The target is a head-tail adaptor protein from Novosphingobium.

Target sequence: MRGAGARDHSISFHHVVTAENSMGEPVDDASYPLICKEWARVIFGRGSERRAAAIEGSDQPATFIVLANAKTRSISVGDVIVFDDAHWDIQNKSPLDRAEIEFTAVRRAA

Starting minibinder: SNEEDDNSLSLDFLMEIIEEVKGMSKEEVTAITTERMKKKGLDEEDVEFGIIQVLDRLEFLKNQ

In silico complex, binder last:
Amino acid sequence: MRGAGARDHSISFHHVVTAENSMGEPVDDASYPLICKEWARVIFGRGSERRAAAIEGSDQPATFIVLANAKTRSISVGDVIVFDDAHWDIQNKSPLDRAEIEFTAVRRAA
Amino acid sequence: SNEEDDNSLSLDFLMEIIEEVKGMSKEEVTAITTERMKKKGLDEEDVEFGIIQVLDRLEFLKNQ
């Protein structure tokens, strides 16, 4: 009855929109317009990867598997996932099969 | 297998429904998906979310 490290959850995908001042310099006020909500299988990284992230200030990895549809096909590296009260920076997108897309992402440190 | 041990929405369950309802009308898809999800014990919010997932996938397949 031990957890396998994979569970299905509701997640959401968001763009990252960063404002700039009149000098072209980024300001801290990012906004995160919603792209879509999806049901995902979430696979957390191994214990050694999580311990390393915690020591370094905690960018922990996870894998998010979603159904392929027009909305998820539009998601790319540079977008973020909102899940577990955190933003997850998408690092990679690849087709898993004809029906599913795999995203790898890292939890943004608080 | 012979289990109802999964009371939550899952990608595998969604894909089973999608395969079952391919080619049906939107009304039939919604009705069957609702029935299957309620029988699985999903609450009303999860049922509504699941219907969206099924319909989005079917629309995508139609446009390929």

All structures and binding outcomes here are computed predictions, not measurements.

The first mutant combines L11N, F49L, Q53M and R57K. Binder Leu11 rests against target Trp39, Ile65 and Leu67, Phe49 covers target Lys37 through Trp39, and Gln53 and Arg57 hydrogen-bond to the target's backbone. If you make these changes, predicted binding falls sharply. No reliable complex emerges. Making Leu11 polar may be costly, but the changes cannot be separated.

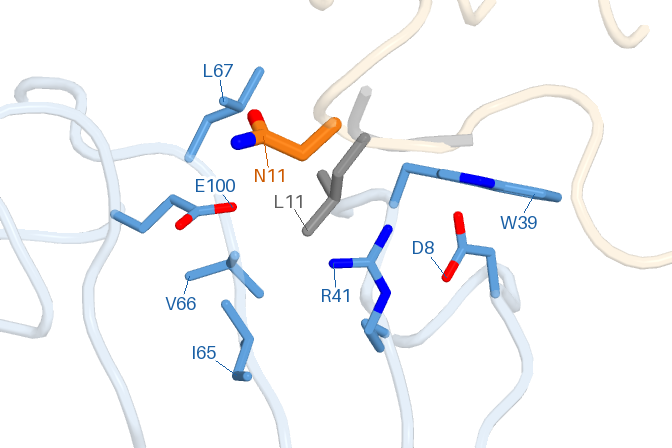
L11N, overlaid on the earlier pose, is shown near target Trp39, Ile65 and Leu67, with the old side chain gray, the new one orange and target residues blue. In every panel, a dashed line is a polar contact in that particular model; the description keeps to bonds found in a majority of the models.

Let's talk about D56W. Binder Asp56 touches target Asn69 and forms a salt bridge with Lys71, though it sits near the like-charged Glu38. The change hurts predicted binding badly, leaving the binder's placement uncertain. A bulky indole probably fits this polar spot poorly.

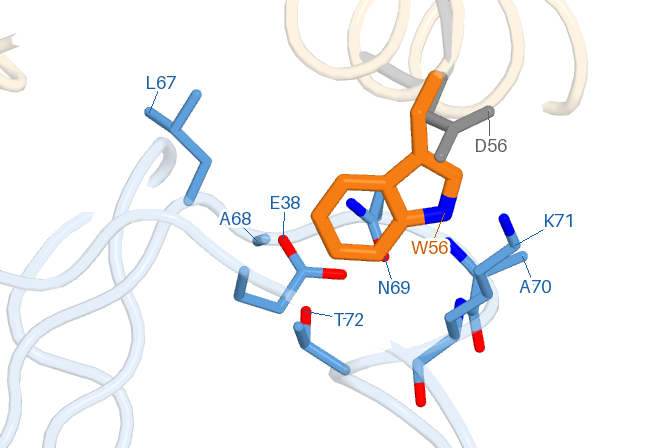
D56W is overlaid on the earlier pose beside target Glu38, Asn69 and Lys71.

Next come M15L, K40R and R57T. Binder Met15 contacts target Leu67 and Glu100, Lys40 has no steady partner, and Arg57 touches target Ala99 while hydrogen-bonding to the Ala68 backbone. With these in place, the binder is predicted to outbind the starting design, and it becomes the current lead.

Leu15 keeps methionine's contacts, Arg40 stays unengaged, and Thr57 retains the hydrogen bond. Binder Ile18 now reaches target Leu67, while Gln53 trades its bond to the target's Lys37 backbone for one to Glu38. Smaller, less flexible side chains may seat the binder better, though no single change can take the credit.

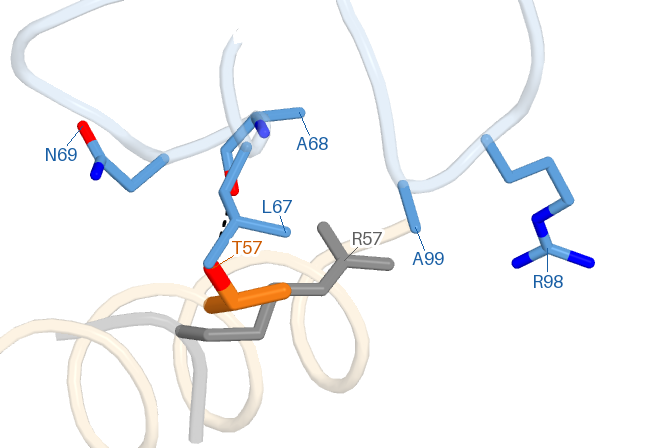
R57T is shown with target Leu67, Ala68 and Ala99.

Q53N shortens the binder glutamine that lies against target Glu38 and hydrogen-bonds to it. The predicted result is a loss relative to the current lead. Asn53 only grazes target Lys37, Glu38 and Leu67, suggesting that the same amide needs glutamine's extra reach.

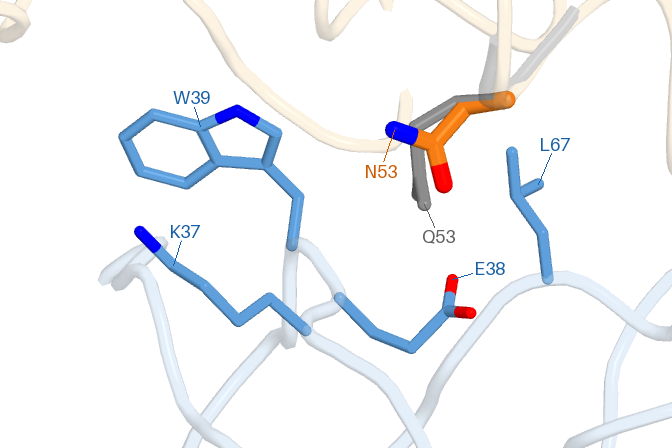
Q53N is shown with target Lys37, Glu38 and Leu67.

F60Y adds a hydroxyl to the binder ring lying against target Ala68, Asn69 and Arg73. If you make this change, predicted binding stays about level, and the lead keeps Phe60. Tyrosine preserves those contacts and hydrogen-bonds to Arg73, while binder Leu11 loses touch with target Val66. The new bond may merely replace bonds to water.

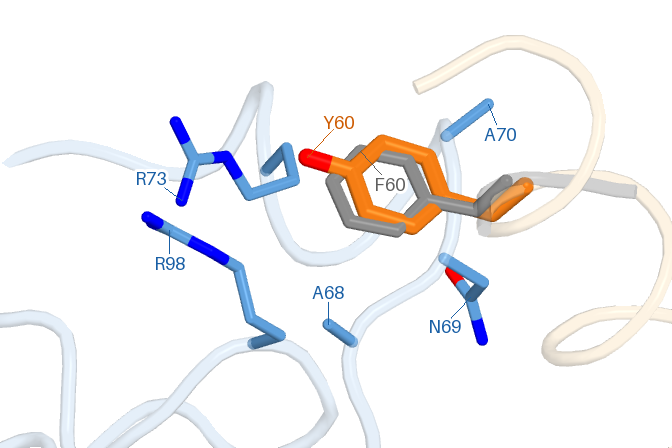
F60Y is shown with target Ala68, Asn69 and Arg73.

Consider D12E, S25D, F49N and Q53Y together. Binder Asp12 pairs with target Arg41, Ser25 has no steady contact, Phe49 covers target Lys37 through Trp39, and Gln53 meets Glu38. The combination greatly weakens predicted binding and yields no dependable pose. Losing the ring at 49 and adding one at 53 are both plausible causes.

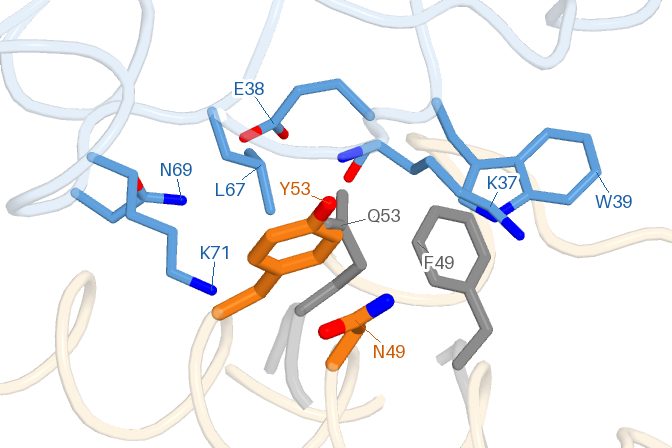
Q53Y and F49N are shown with target Lys37, Glu38 and Trp39.

Q53R puts a positive charge where binder Gln53 hydrogen-bonds to target Glu38. With it in place, the binder appears to roughly match the current lead in predicted binding, so glutamine stays. Arg53 forms a salt bridge with Glu38. Either long, flexible, polar side chain seems to serve, with no evident bonus for charge.

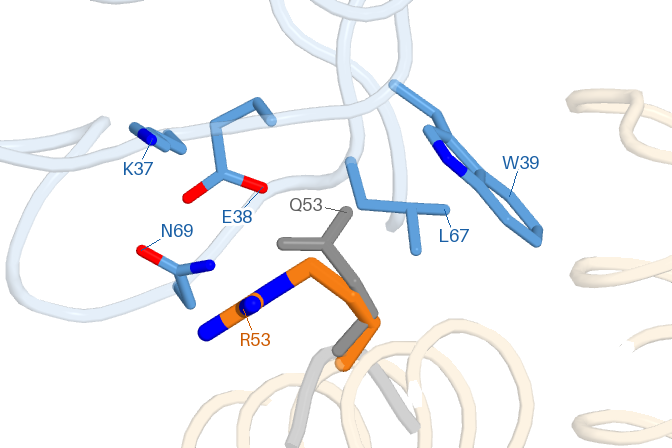
Q53R is shown with target Lys37, Glu38 and Trp39.

L9I, D12V and L15Y alter the binder's contacts with target Trp39, Arg41 and the Leu67–Glu100 patch, respectively. Computed binding shows a large loss, and the complex cannot be modelled reliably. Valine cannot form a salt bridge, and tyrosine may crowd leucine's space, but neither is tested alone.

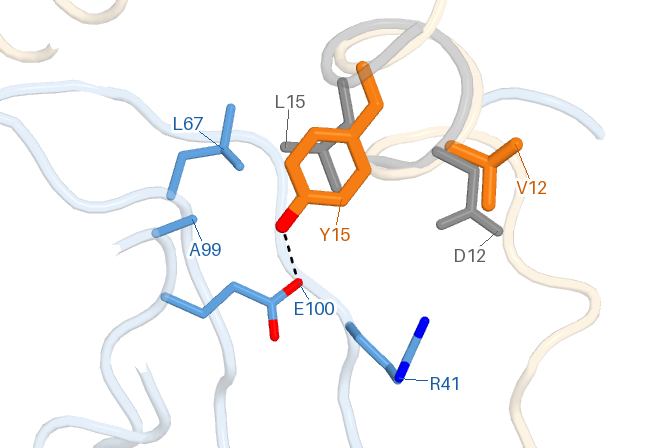
L15Y and D12V are shown with target Arg41, Leu67 and Glu100.

Another mutant carries E4Q, L9K, F49Y and F60L. Binder Glu4 has no steady partner, Leu9 and Phe49 both touch target Trp39, and Phe60 lies against Ala68, Asn69 and Arg73. If you make these changes, predicted binding drops steeply.

Leu60 keeps the same partners, but Gln4 and Lys9 hold none, and Tyr49 retains only target Lys37. Binder Leu42 and Gln53 pick up contact with Trp39, evidently without compensating. Weaker coverage by residue 49 may contribute.

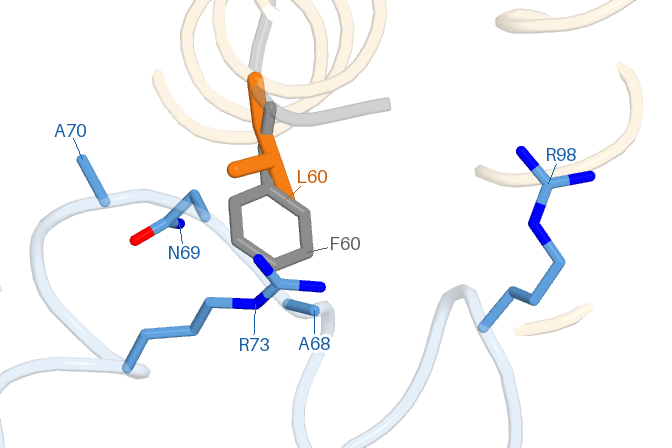
F60L is shown with target Ala68, Asn69 and Arg73.

Now take Q53Y alone, replacing the binder's hydrogen-bonding partner for target Glu38. It severely hurts predicted binding, and no trustworthy pose is found. Since the longer arginine is tolerated, the problem is probably the ring's width and rigidity. This change could by itself explain the earlier loss in the mutant containing it.

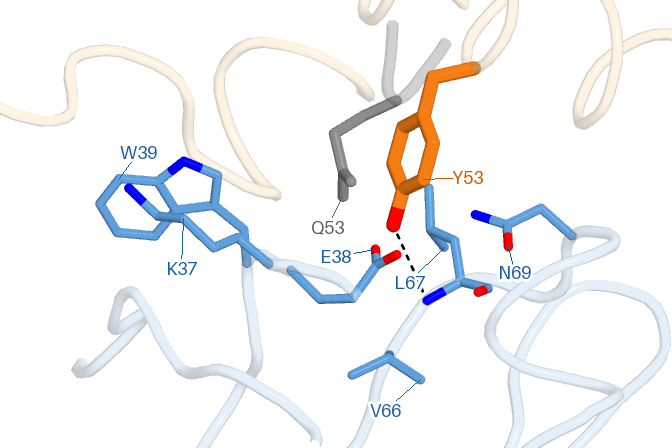
Q53Y is shown with target Lys37, Glu38 and Trp39.

L9V, D12G and F49H change binder Leu9 on target Trp39, Asp12 at Arg41, and Phe49 across Lys37 through Trp39. With these in place, the binder is predicted to fall far short of the current lead.

Val9 still touches Trp39, but Gly12 loses the salt bridge and His49 keeps only Lys37. Binder Ile18 also leaves target Leu67. A new salt bridge from binder Glu45 to target Lys37 apparently cannot repay these losses, and glycine may also loosen the first helix.

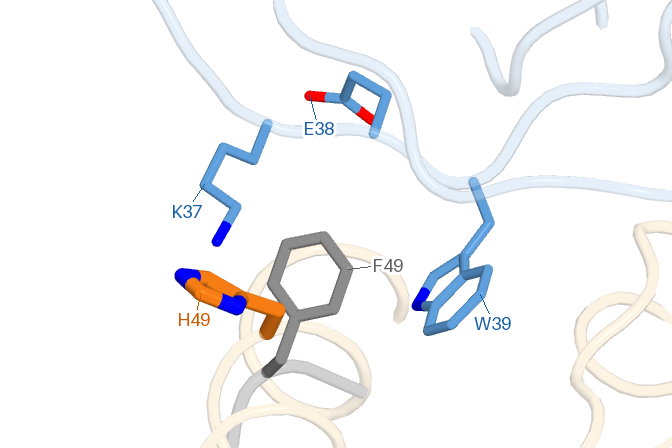
F49H is shown with target Lys37, Glu38 and Trp39.

L61M replaces the third-helix binder leucine that leans on target Arg98. The result is a loss in predicted binding. Met61 only brushes Arg98, so leucine's branched shape probably fits that side chain better.

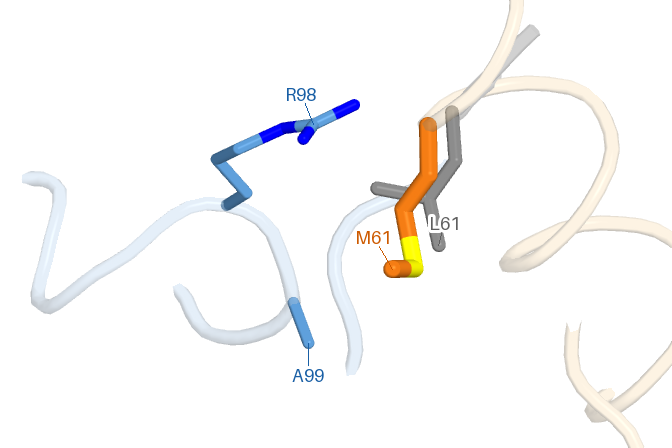
L61M is shown with target Arg98 and Ala99.

D5A, L9G, F49L and F60D arrive together. Binder Asp5 has no steady contact, Leu9 and Phe49 touch target Trp39, and Phe60 covers Ala68, Asn69 and Arg73. If you make these changes, predicted binding goes far down.

Ala5 and Gly9 are unengaged, Leu49 loses target Glu38, and Asp60 gains a salt bridge to Arg73 but gives up Ala68. The binder shifts, breaking the backbone hydrogen bond between its Leu11 and target Asp8. Removing both rings may cost more than a charge pair can return.

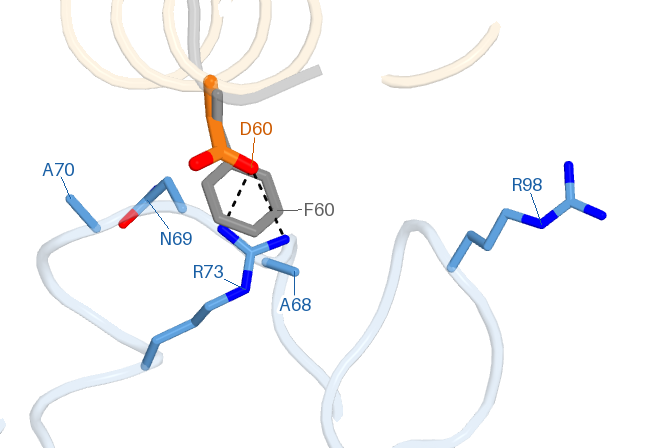
F60D is shown with target Ala68, Asn69 and Arg73.

Let's look at S10A, L15R and Q64E. Binder Ser10 touches target Asp8, Leu15 contacts Leu67 and Glu100, and Gln64 skims Arg98. Together the changes hurt predicted binding.

Ala10 gains a backbone hydrogen bond to target Asp8 and touches Trp39, which binder Leu9 leaves. Arg15 forms salt bridges with target Asp97 and Glu100, and Glu64 with Arg73. These attractive-looking contacts do not explain the loss, though placing a charge against nonpolar Leu67 may be costly.

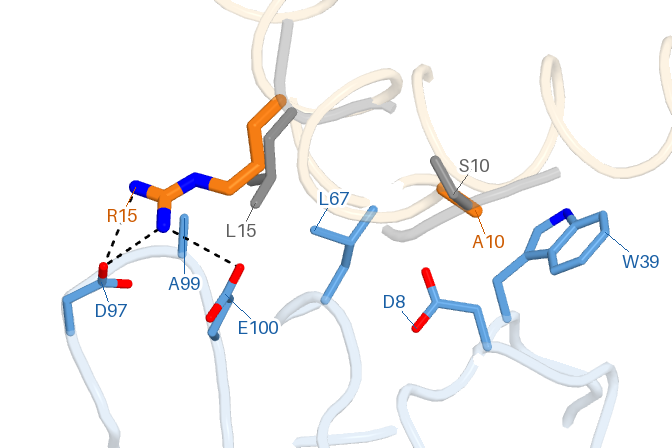
L15R and S10A are shown with target Asp8, Trp39, Leu67, Asp97 and Glu100.

T57L replaces the binder threonine that hydrogen-bonds to the target's Ala68 backbone. With it in place, the binder is predicted to underperform the current lead by a wide margin. Leu57 touches target Leu67, Ala68 and Ala99, but the hydrogen bond is gone, and binder Ile18 loses Leu67. Threonine and the original arginine both make that bond, suggesting it matters more than added nonpolar contact.

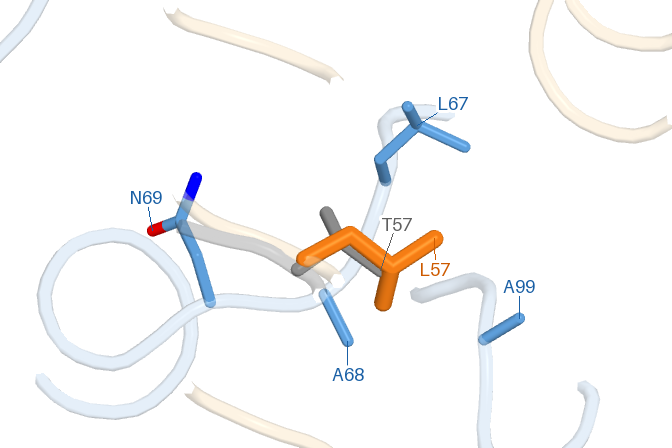
T57L is shown with target Leu67, Ala68 and Ala99.

K22E reverses the charge of a binder loop residue with no steady target contact. The result is a gain in predicted binding, and this mutant becomes the current lead. Glu22 forms a salt bridge with target Arg98, probably helping because it adds attraction without sacrificing an existing contact.

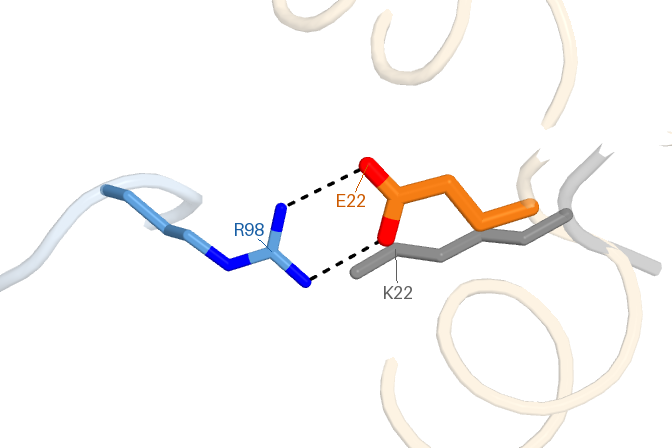
K22E is shown with target Arg98.

The next mutant combines S8R, L9G, S10V and L42F. Binder Ser8 and Leu42 have no steady partners, and Ser10 grazes target Asp8 and Trp39. Leu9 now both rests on Trp39 and makes a backbone hydrogen bond to it. If you make these changes, predicted binding goes up, and all are carried into the current lead.

Arg8 stays unengaged and Gly9 leaves target Trp39, but Val10 settles against that ring. Binder Met37 and Asp46 join it, and Phe42 makes light contact. Gln53 loses its hydrogen bond to target Glu38, and Asp12 nears the like-charged Glu100. Better enclosure of Trp39 may outweigh these costs, though no change is isolated.

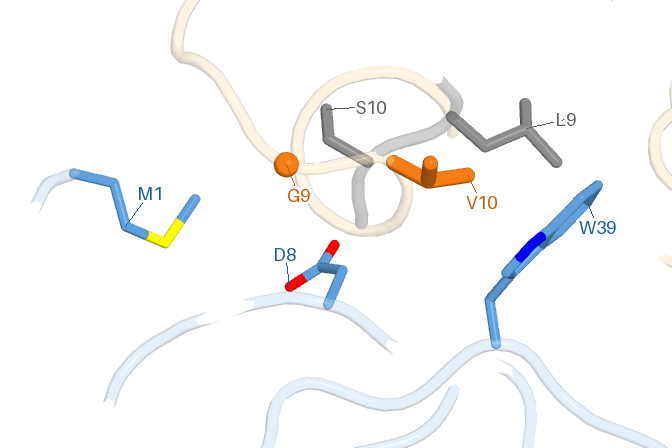
S10V and L9G are shown with target Asp8 and Trp39.

Consider N7R, I18V, D46E and F49L. Binder Asn7 has no steady contact, Ile18 touches target Leu67, Asp46 touches Trp39, and Phe49 spans Lys37 through Trp39. The combination hurts predicted binding substantially. Glu46 keeps Trp39, but Arg7 approaches the like-charged target Arg2, Val18 loses Leu67, and Leu49 loses Glu38. Repulsion and reduced packing may both contribute.

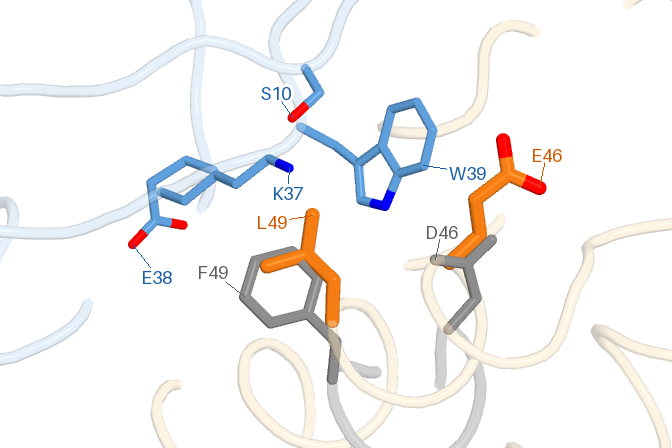
F49L and D46E are shown with target Lys37, Glu38 and Trp39.

The best design carries S8R, L9G, S10V, M15L, K22E, K40R, L42F and R57T. Its interface is modelled with confidence, and its predicted binding is far better than that of the start.

Final sequence: SNEEDDNRGVLDFLLEIIEEVEGMSKEEVTAITTERMKKRGFDEEDVEFGIIQVLDTLEFLKNQ

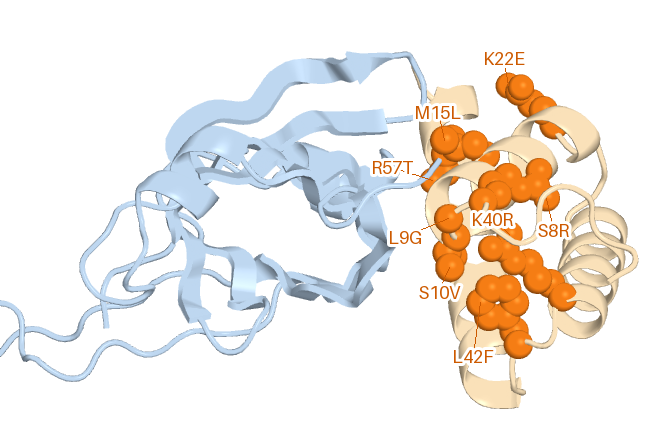
The final complex shows the target in pale blue and the binder in pale orange, with side chains that differ from the start as orange spheres.

The predictions favor nonpolar coverage of target Trp39 and Leu67, supplied by binder Val10, Leu11, Leu14, Leu15, Ile18, Met37 and Phe49. Every mutant replacing Phe49 is predicted to bind far worse, although each also carries other changes. On the third helix, the predictions favor glutamine or arginine at 53, aspartate over tryptophan at 56, a hydrogen-bonding side chain such as threonine at 57, phenylalanine or tyrosine at 60, and leucine at 61. Acidic binder residues at 12 and 22 complement target Arg41 and Arg98, with direct evidence for Glu22.

They argue against bulky rings at 53 or 56, shortening residue 53, and giving up the hydrogen bond to target Ala68. New salt bridges look most promising where they cost no existing packing.